Side-chain replacements in a minibinder against Pigmentibacter CheW

A phenylalanine on a β-strand, with valine, leucine and methionine side chains nearby, marked the site on the target, the chemotaxis protein CheW from Pigmentibacter. No experiment stands behind the structures or binding outcomes described here; both are predictions.

Target sequence: MEEVNHFLTFSLNNLIFAVPLNFVERVFRSVEITEQPLASKNIKGVINIHGKVIQVFDIRKLLNLPEKDLSIYDQFILGNGKKPICLWVDTVHDVIQRTKVQITESEIITSEKDILNGMMNFKQGVIFFIEPNCFFN

Starting binder, 72 residues: MSAEKKTFLFAAEAYSHTKKGRKMLVKVLRFFLKHGKEFNKDEKELLKKTADAKDKDEFLYYKDKLTRIFLQ

Predicted complex (target, then binder):
Amino acid sequence: MEEVNHFLTFSLNNLIFAVPLNFVERVFRSVEITEQPLASKNIKGVINIHGKVIQVFDIRKLLNLPEKDLSIYDQFILGNGKKPICLWVDTVHDVIQRTKVQITESEIITSEKDILNGMMNFKQGVIFFIEPNCFFN
Amino acid sequence: MSAEKKTFLFAAEAYSHTKKGRKMLVKVLRFFLKHGKEFNKDEKELLKKTADAKDKDEFLYYKDKLTRIFLQ
């Protein structure tokens, strides 16, 4: 039986990124973010989900991408590692599979705890793979 | 325009303006040199010159040259 890993793909600035599907709890349309004056560098603010206060990451800032304003067309990825967090992204796309052969062919990016842990050619260009542990440092 | 060339253009726009960004772009360029399927010999030579650039000015010179070629 061939081992496969599943990833949720999404866009930031027309670039395609992916996170492991097992990190993902839900995807939903953006809601108003409550900004906090002393929020850390990469936190856009917080949102309330059923009474729980969840931090929203400005992942563009973490990736050194250009800043933008929140749009009603943007999407949030609710993920769960050490704690629940939301990723603010442009558009969520498909779930993809990454076979053992494709993992072997991927370019690993391992310089000084890079947020990106690989790149792979796929249908519509390059997919940049993100390791979720970087969100909890 | 090919998907790989579109990826280059978006990455160059996003990453060219900071030192950390240019290091990320070099990783993308080397990925294209090793695995890219939609670049001809001349384009690959320019990708290599961009990735191997000695300083910011040389990097931006070749990056801009590629950008103009892909936008034609």

Each mutant was made from the current lead, initially the starting binder, and compared with it. Replacements were carried forward only where stated.

K27L and D52N altered a helix 2 lysine lying against target I109 and a helix 3 aspartate without lasting target contact. Predicted binding was far better, and the mutant became the current lead. Binder L27 only grazed target I109, S111 and M119, while N52 stayed uninvolved. Removing a charge beside nonpolar residues may have helped, although neither replacement was tested alone.

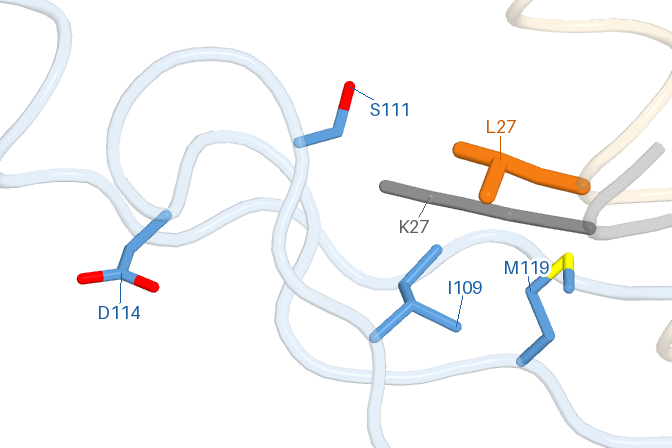
K27L near target I109, S111, D114 and M119, with the old side chain gray, the new one orange and target residues blue. Dashes in these pictures mark polar contacts in a single prediction; the discussion ignores those that don't recur across predictions.

A11F and G21L enlarged residues that brushed target L15 and N64, respectively. Computed binding strength seemed far lower than for the current lead. No reliable binding arrangement emerged, perhaps because one or both positions lacked room.

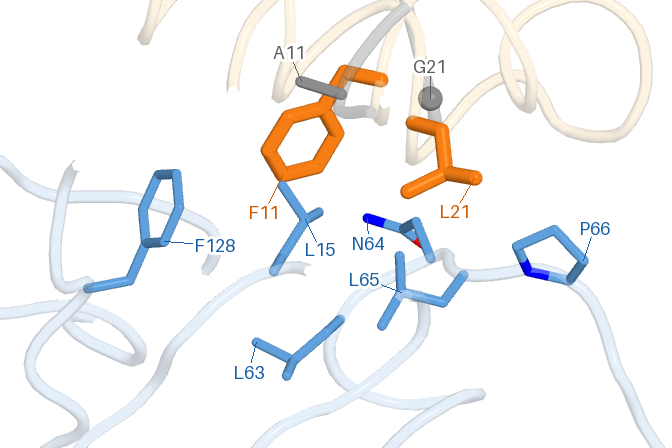
A11F and G21L overlaid on the earlier pose, near target L15, N64 and F128.

A14D changed an alanine skirting target L65 and P66, and F31R a ring resting on target E107, M119, M120, N121 and V126. The mutant was predicted to be strongly affinity-lowering. The new residues hydrogen-bonded to target N13 and N121, respectively, but the binder shifted, and its E4 and T7 lost hydrogen bonds. The charges probably suited these partly nonpolar surfaces poorly.

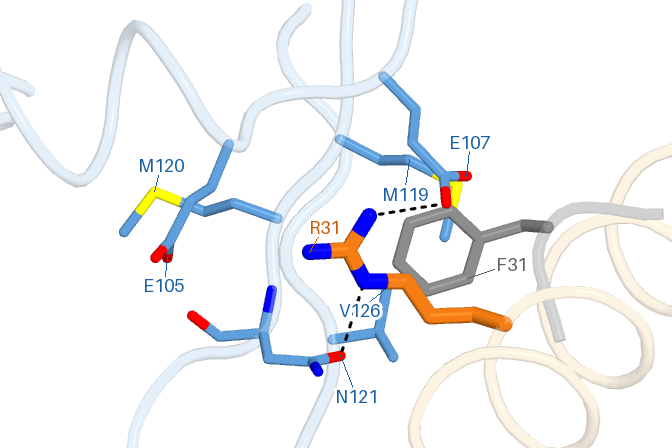
F31R near target M119, N121 and V126.

M24P and L27V altered helix 2 residues in light contact with the target, around L116 and I109, respectively. The pair amounted to a large downgrade in modelled binding. The binder could not be placed reliably, plausibly because proline, lacking a backbone amide hydrogen, disrupted the helix.

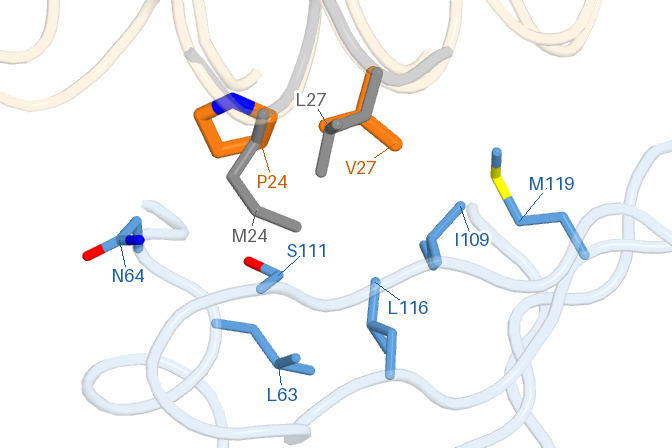
M24P and L27V overlaid on the earlier pose, near target L63, I109 and L116.

A3G, F10N and E38D changed an alanine against target Q124, a ring against target N14 and L15, and an unengaged loop residue. The model suggested enhanced recognition, and all three were carried forward. Binder N10 retained both neighbors and added a hydrogen bond to the target N14 backbone, a likely but unisolated source of the gain.

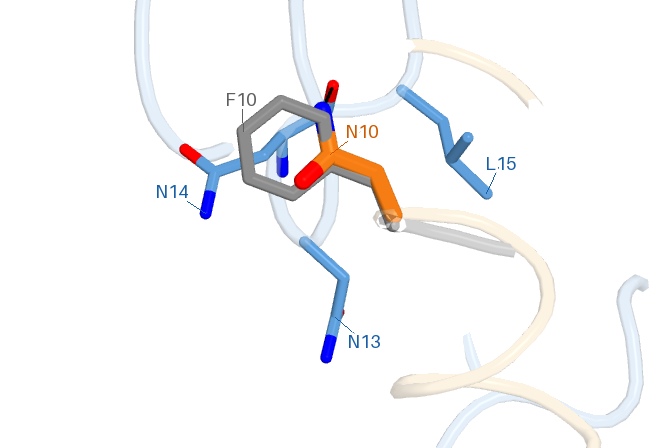
F10N near target N13, N14 and L15.

G3A restored alanine beside target Q124 and G125, while N10R replaced the asparagine bonded to target N14. With both made, recognition was expected to deteriorate. Arginine still lay against that residue but lacked the backbone bond, which may explain the decline.

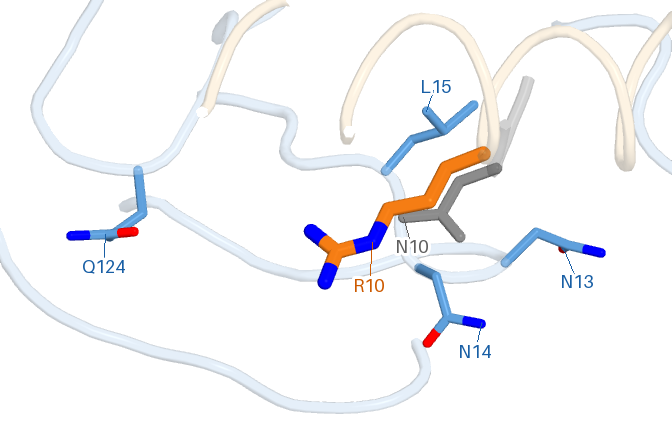
N10R near target N13, N14, L15 and Q124.

F31Y and F32M altered two rings touching target V126, the first also covering M119 through N121. Against the current lead, predicted binding was about equivalent. Tyrosine kept similar packing and bonded to the target N121 backbone, whereas binder M32 had no persistent contact. A gain and a loss may have cancelled, or both were minor.

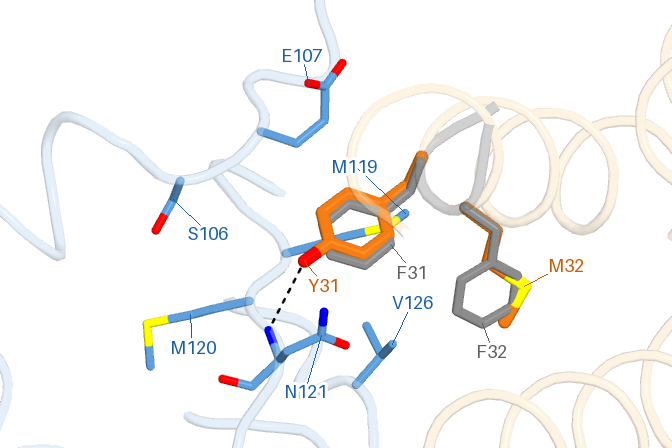
F31Y and F32M near target M119, N121 and V126.

N10Q lengthened the amide bonded to target N14, and F31L removed the ring over target M119 and V126. Modelled binding strength seemed lower. Leucine reached target L116, G118, M119 and F128, but glutamine lost the backbone bond, suggesting that one extra methylene misplaced its amide.

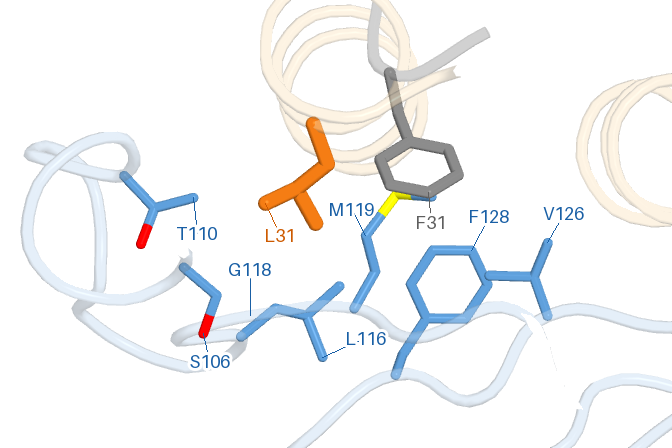
F31L near target L116, G118, M119 and F128.

G3A, at the glycine skimming target Q124 and G125, was paired with F31W, at the ring over target M119. The mutant was predicted to be roughly affinity-preserving. Alanine met target G125, and tryptophan covered target M119, M120 and V126, so this surface apparently accepted a larger ring.

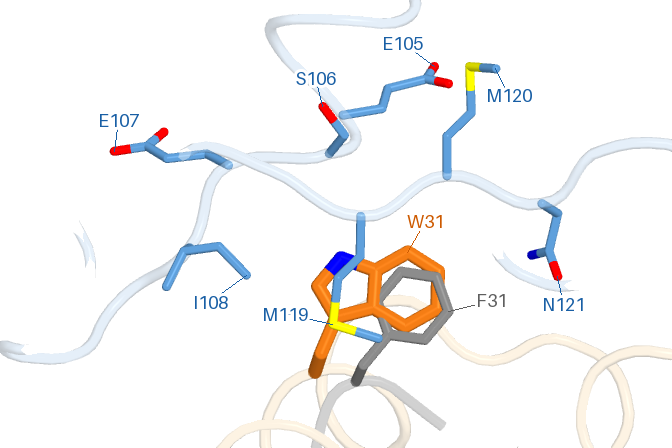
F31W near target M119, M120 and N121.

Y15S, R30K and F32M were combined. Binder Y15 had contacted target L15, N64 and L65 and bonded to the L63 backbone; binder R30 had no regular partner, and F32 touched target V126. The result was a large downgrade in predicted binding. Serine merely brushed target L65. Because F32M had been tolerated earlier and position 30 stayed unengaged, losing tyrosine was the likeliest cause.

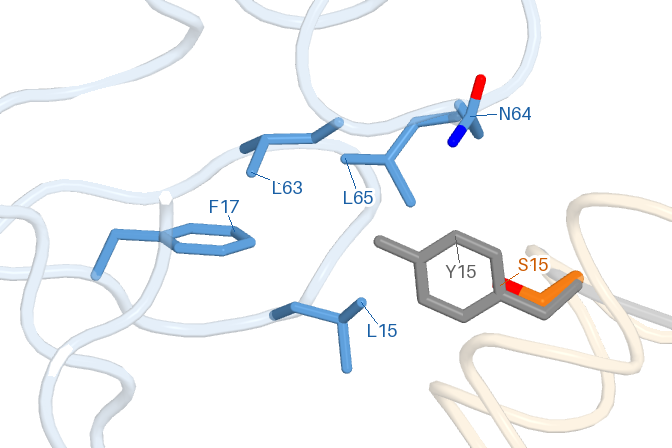
Y15S near target L15, L63, N64 and L65.

N10F and A11S replaced the asparagine bonded to target N14 and an alanine grazing target L15. The model suggested hindered recognition. Serine made only faint contacts, and phenylalanine lay against target N14 and L15 without the hydrogen bond, again implying that this bond mattered.

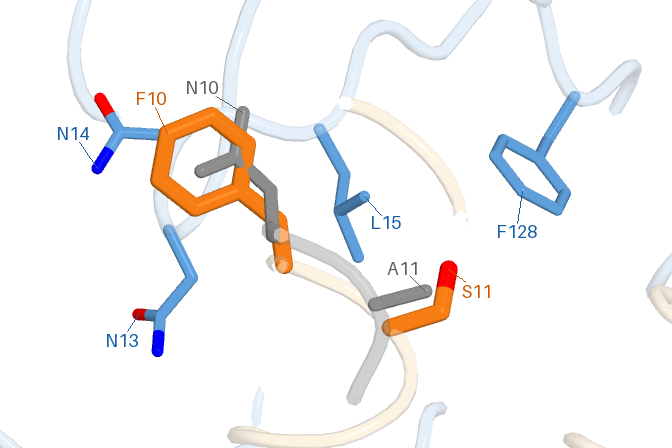
N10F and A11S near target N14, L15 and F128.

A11G and V28A trimmed residues facing target L15 and F128, respectively. With both made, recognition was expected to deteriorate sharply. Both contacts persisted, leaving the size of the loss unexplained. Thinner packing on the target ring, or a helix loosened by glycine, could have contributed.

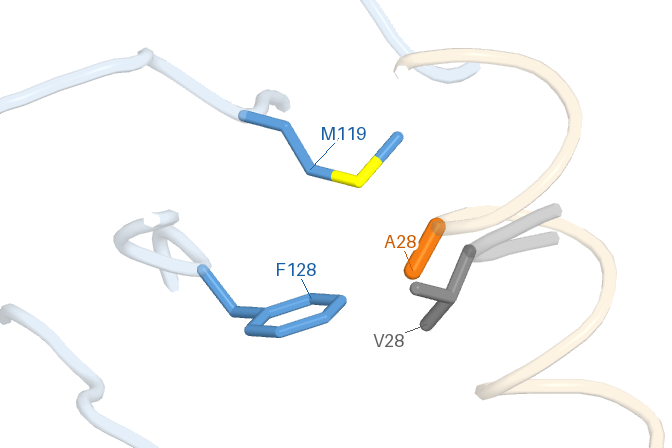
V28A near target M119 and F128.

K6R, T7E and L27T came together. Binder K6 was unengaged, T7 contacted target V126 and F128 and bonded to the V126 backbone, and binder L27 met target I109 and E112. Predicted binding was far worse. Arginine stayed unengaged, the new threonine kept only target I109, and glutamate lost both the bond and target F128. A carboxylate cannot donate a hydrogen bond as a hydroxyl can, which probably contributed.

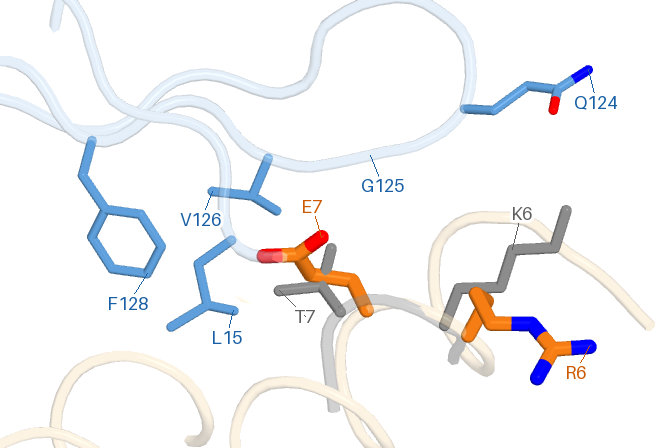
T7E and K6R near target Q124, V126 and F128.

Y15F removed the hydroxyl from the residue bonded to target L63, and F31N the ring over target M119 and V126. Computed binding strength seemed far lower. Phenylalanine retained only target L15, asparagine touched target M119 and bonded to N121, and binder T7 lost its backbone bond. As with arginine, a polar bond at position 31 apparently could not offset the losses.

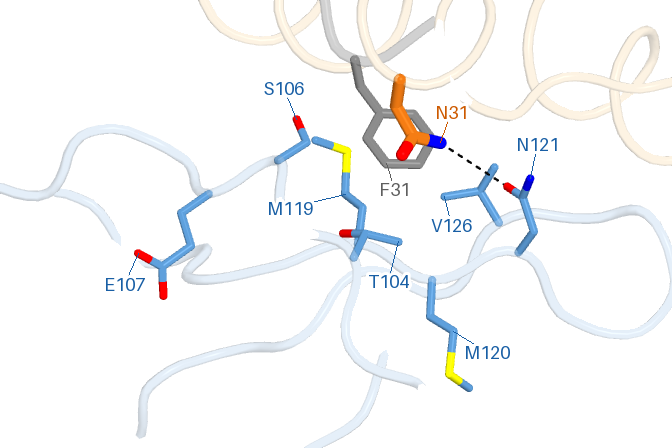
F31N near target M119, N121 and V126.

Y15W and F31M changed the same two rings, one beside target L15 and L63 through L65, the other over target M119 through N121 and V126. The mutant was predicted to be affinity-enhancing and became the current lead. Tryptophan kept target L15, L65 and the L63 backbone bond, methionine settled against target L116, M119 and F128, and binder M24 gained target L63 and L116. Fuller nonpolar packing was a plausible reason, though neither replacement could be credited alone.

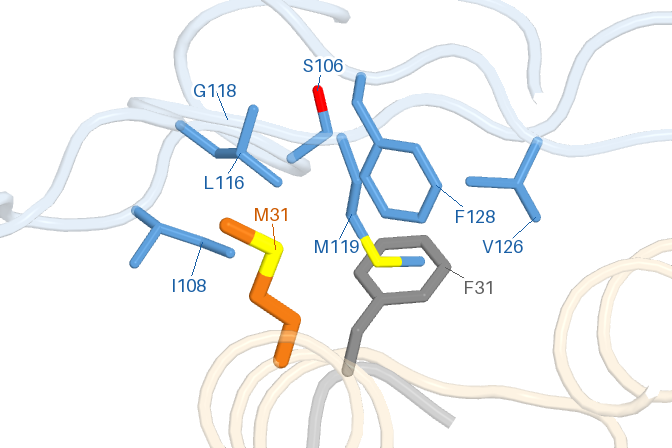
F31M near target L116, M119 and F128.

W15V and H35M replaced the indole bonded to target L63 and a histidine skimming target E105 and I108. The pair represented a downgrade in modelled binding. Methionine reached target I109, G118 and M119, but valine lost touch with the target and binder N10 lost its bond, which probably outweighed the new packing.

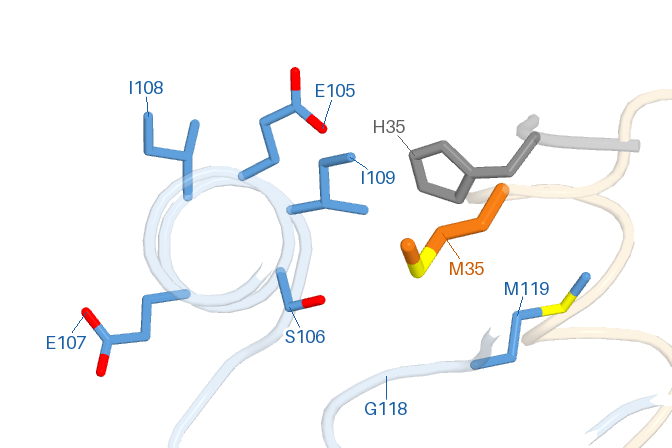
H35M near target I109, G118 and M119.

W15L and V28A reduced the indole against target L15, L63 and L65 and the valine against target F128. The model suggested greatly hindered recognition. Leucine kept only target L65 and could not bond to the backbone, while alanine still met target F128. Either reduction in size may have been responsible.

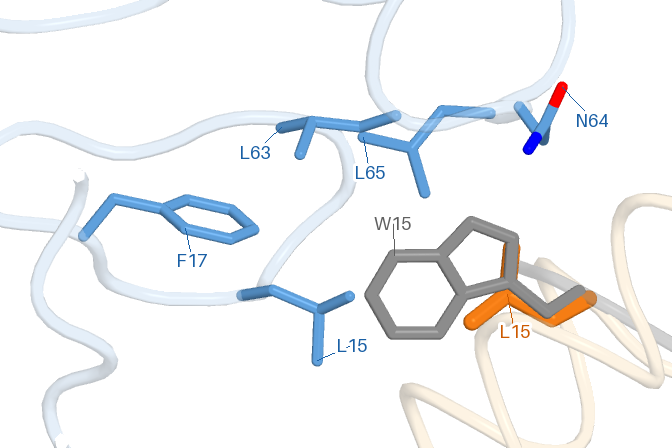
Binder W15L near target L15, L63 and L65.

The best design overall carried A3G, F10N, Y15W, K27L, F31M, E38D and D52N. It was predicted to bind far better than the starting binder, with a confidently modelled interface.

Final binder: MSGEKKTFLNAAEAWSHTKKGRKMLVLVLRMFLKHGKDFNKDEKELLKKTANAKDKDEFLYYKDKLTRIFLQ

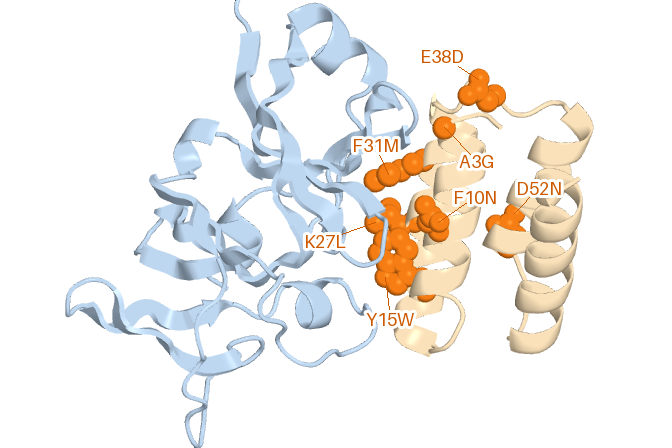
The final complex, with the target pale blue, the binder pale orange and side chains differing from the start as orange spheres.

Taken together, the predictions favored nonpolar packing around target F128, supported by hydrogen bonds to the target backbone, although every mutant combined replacements and individual roles remain inferred. On binder helix 1, they favored threonine at 7 for target V126, asparagine at 10 for target N14, and a large hydrogen-donating ring at 15, tryptophan or tyrosine, for target L63. On helix 2, they favored methionine at 24, leucine at 27, valine at 28 and methionine or an aromatic ring at 31, together covering target L116, M119 and F128. They disfavored mutants with charge at binder positions 7, 14 or 31, asparagine at 31, smaller side chains at 15 or 28, added bulk at 11 and 21, or proline within helix 2.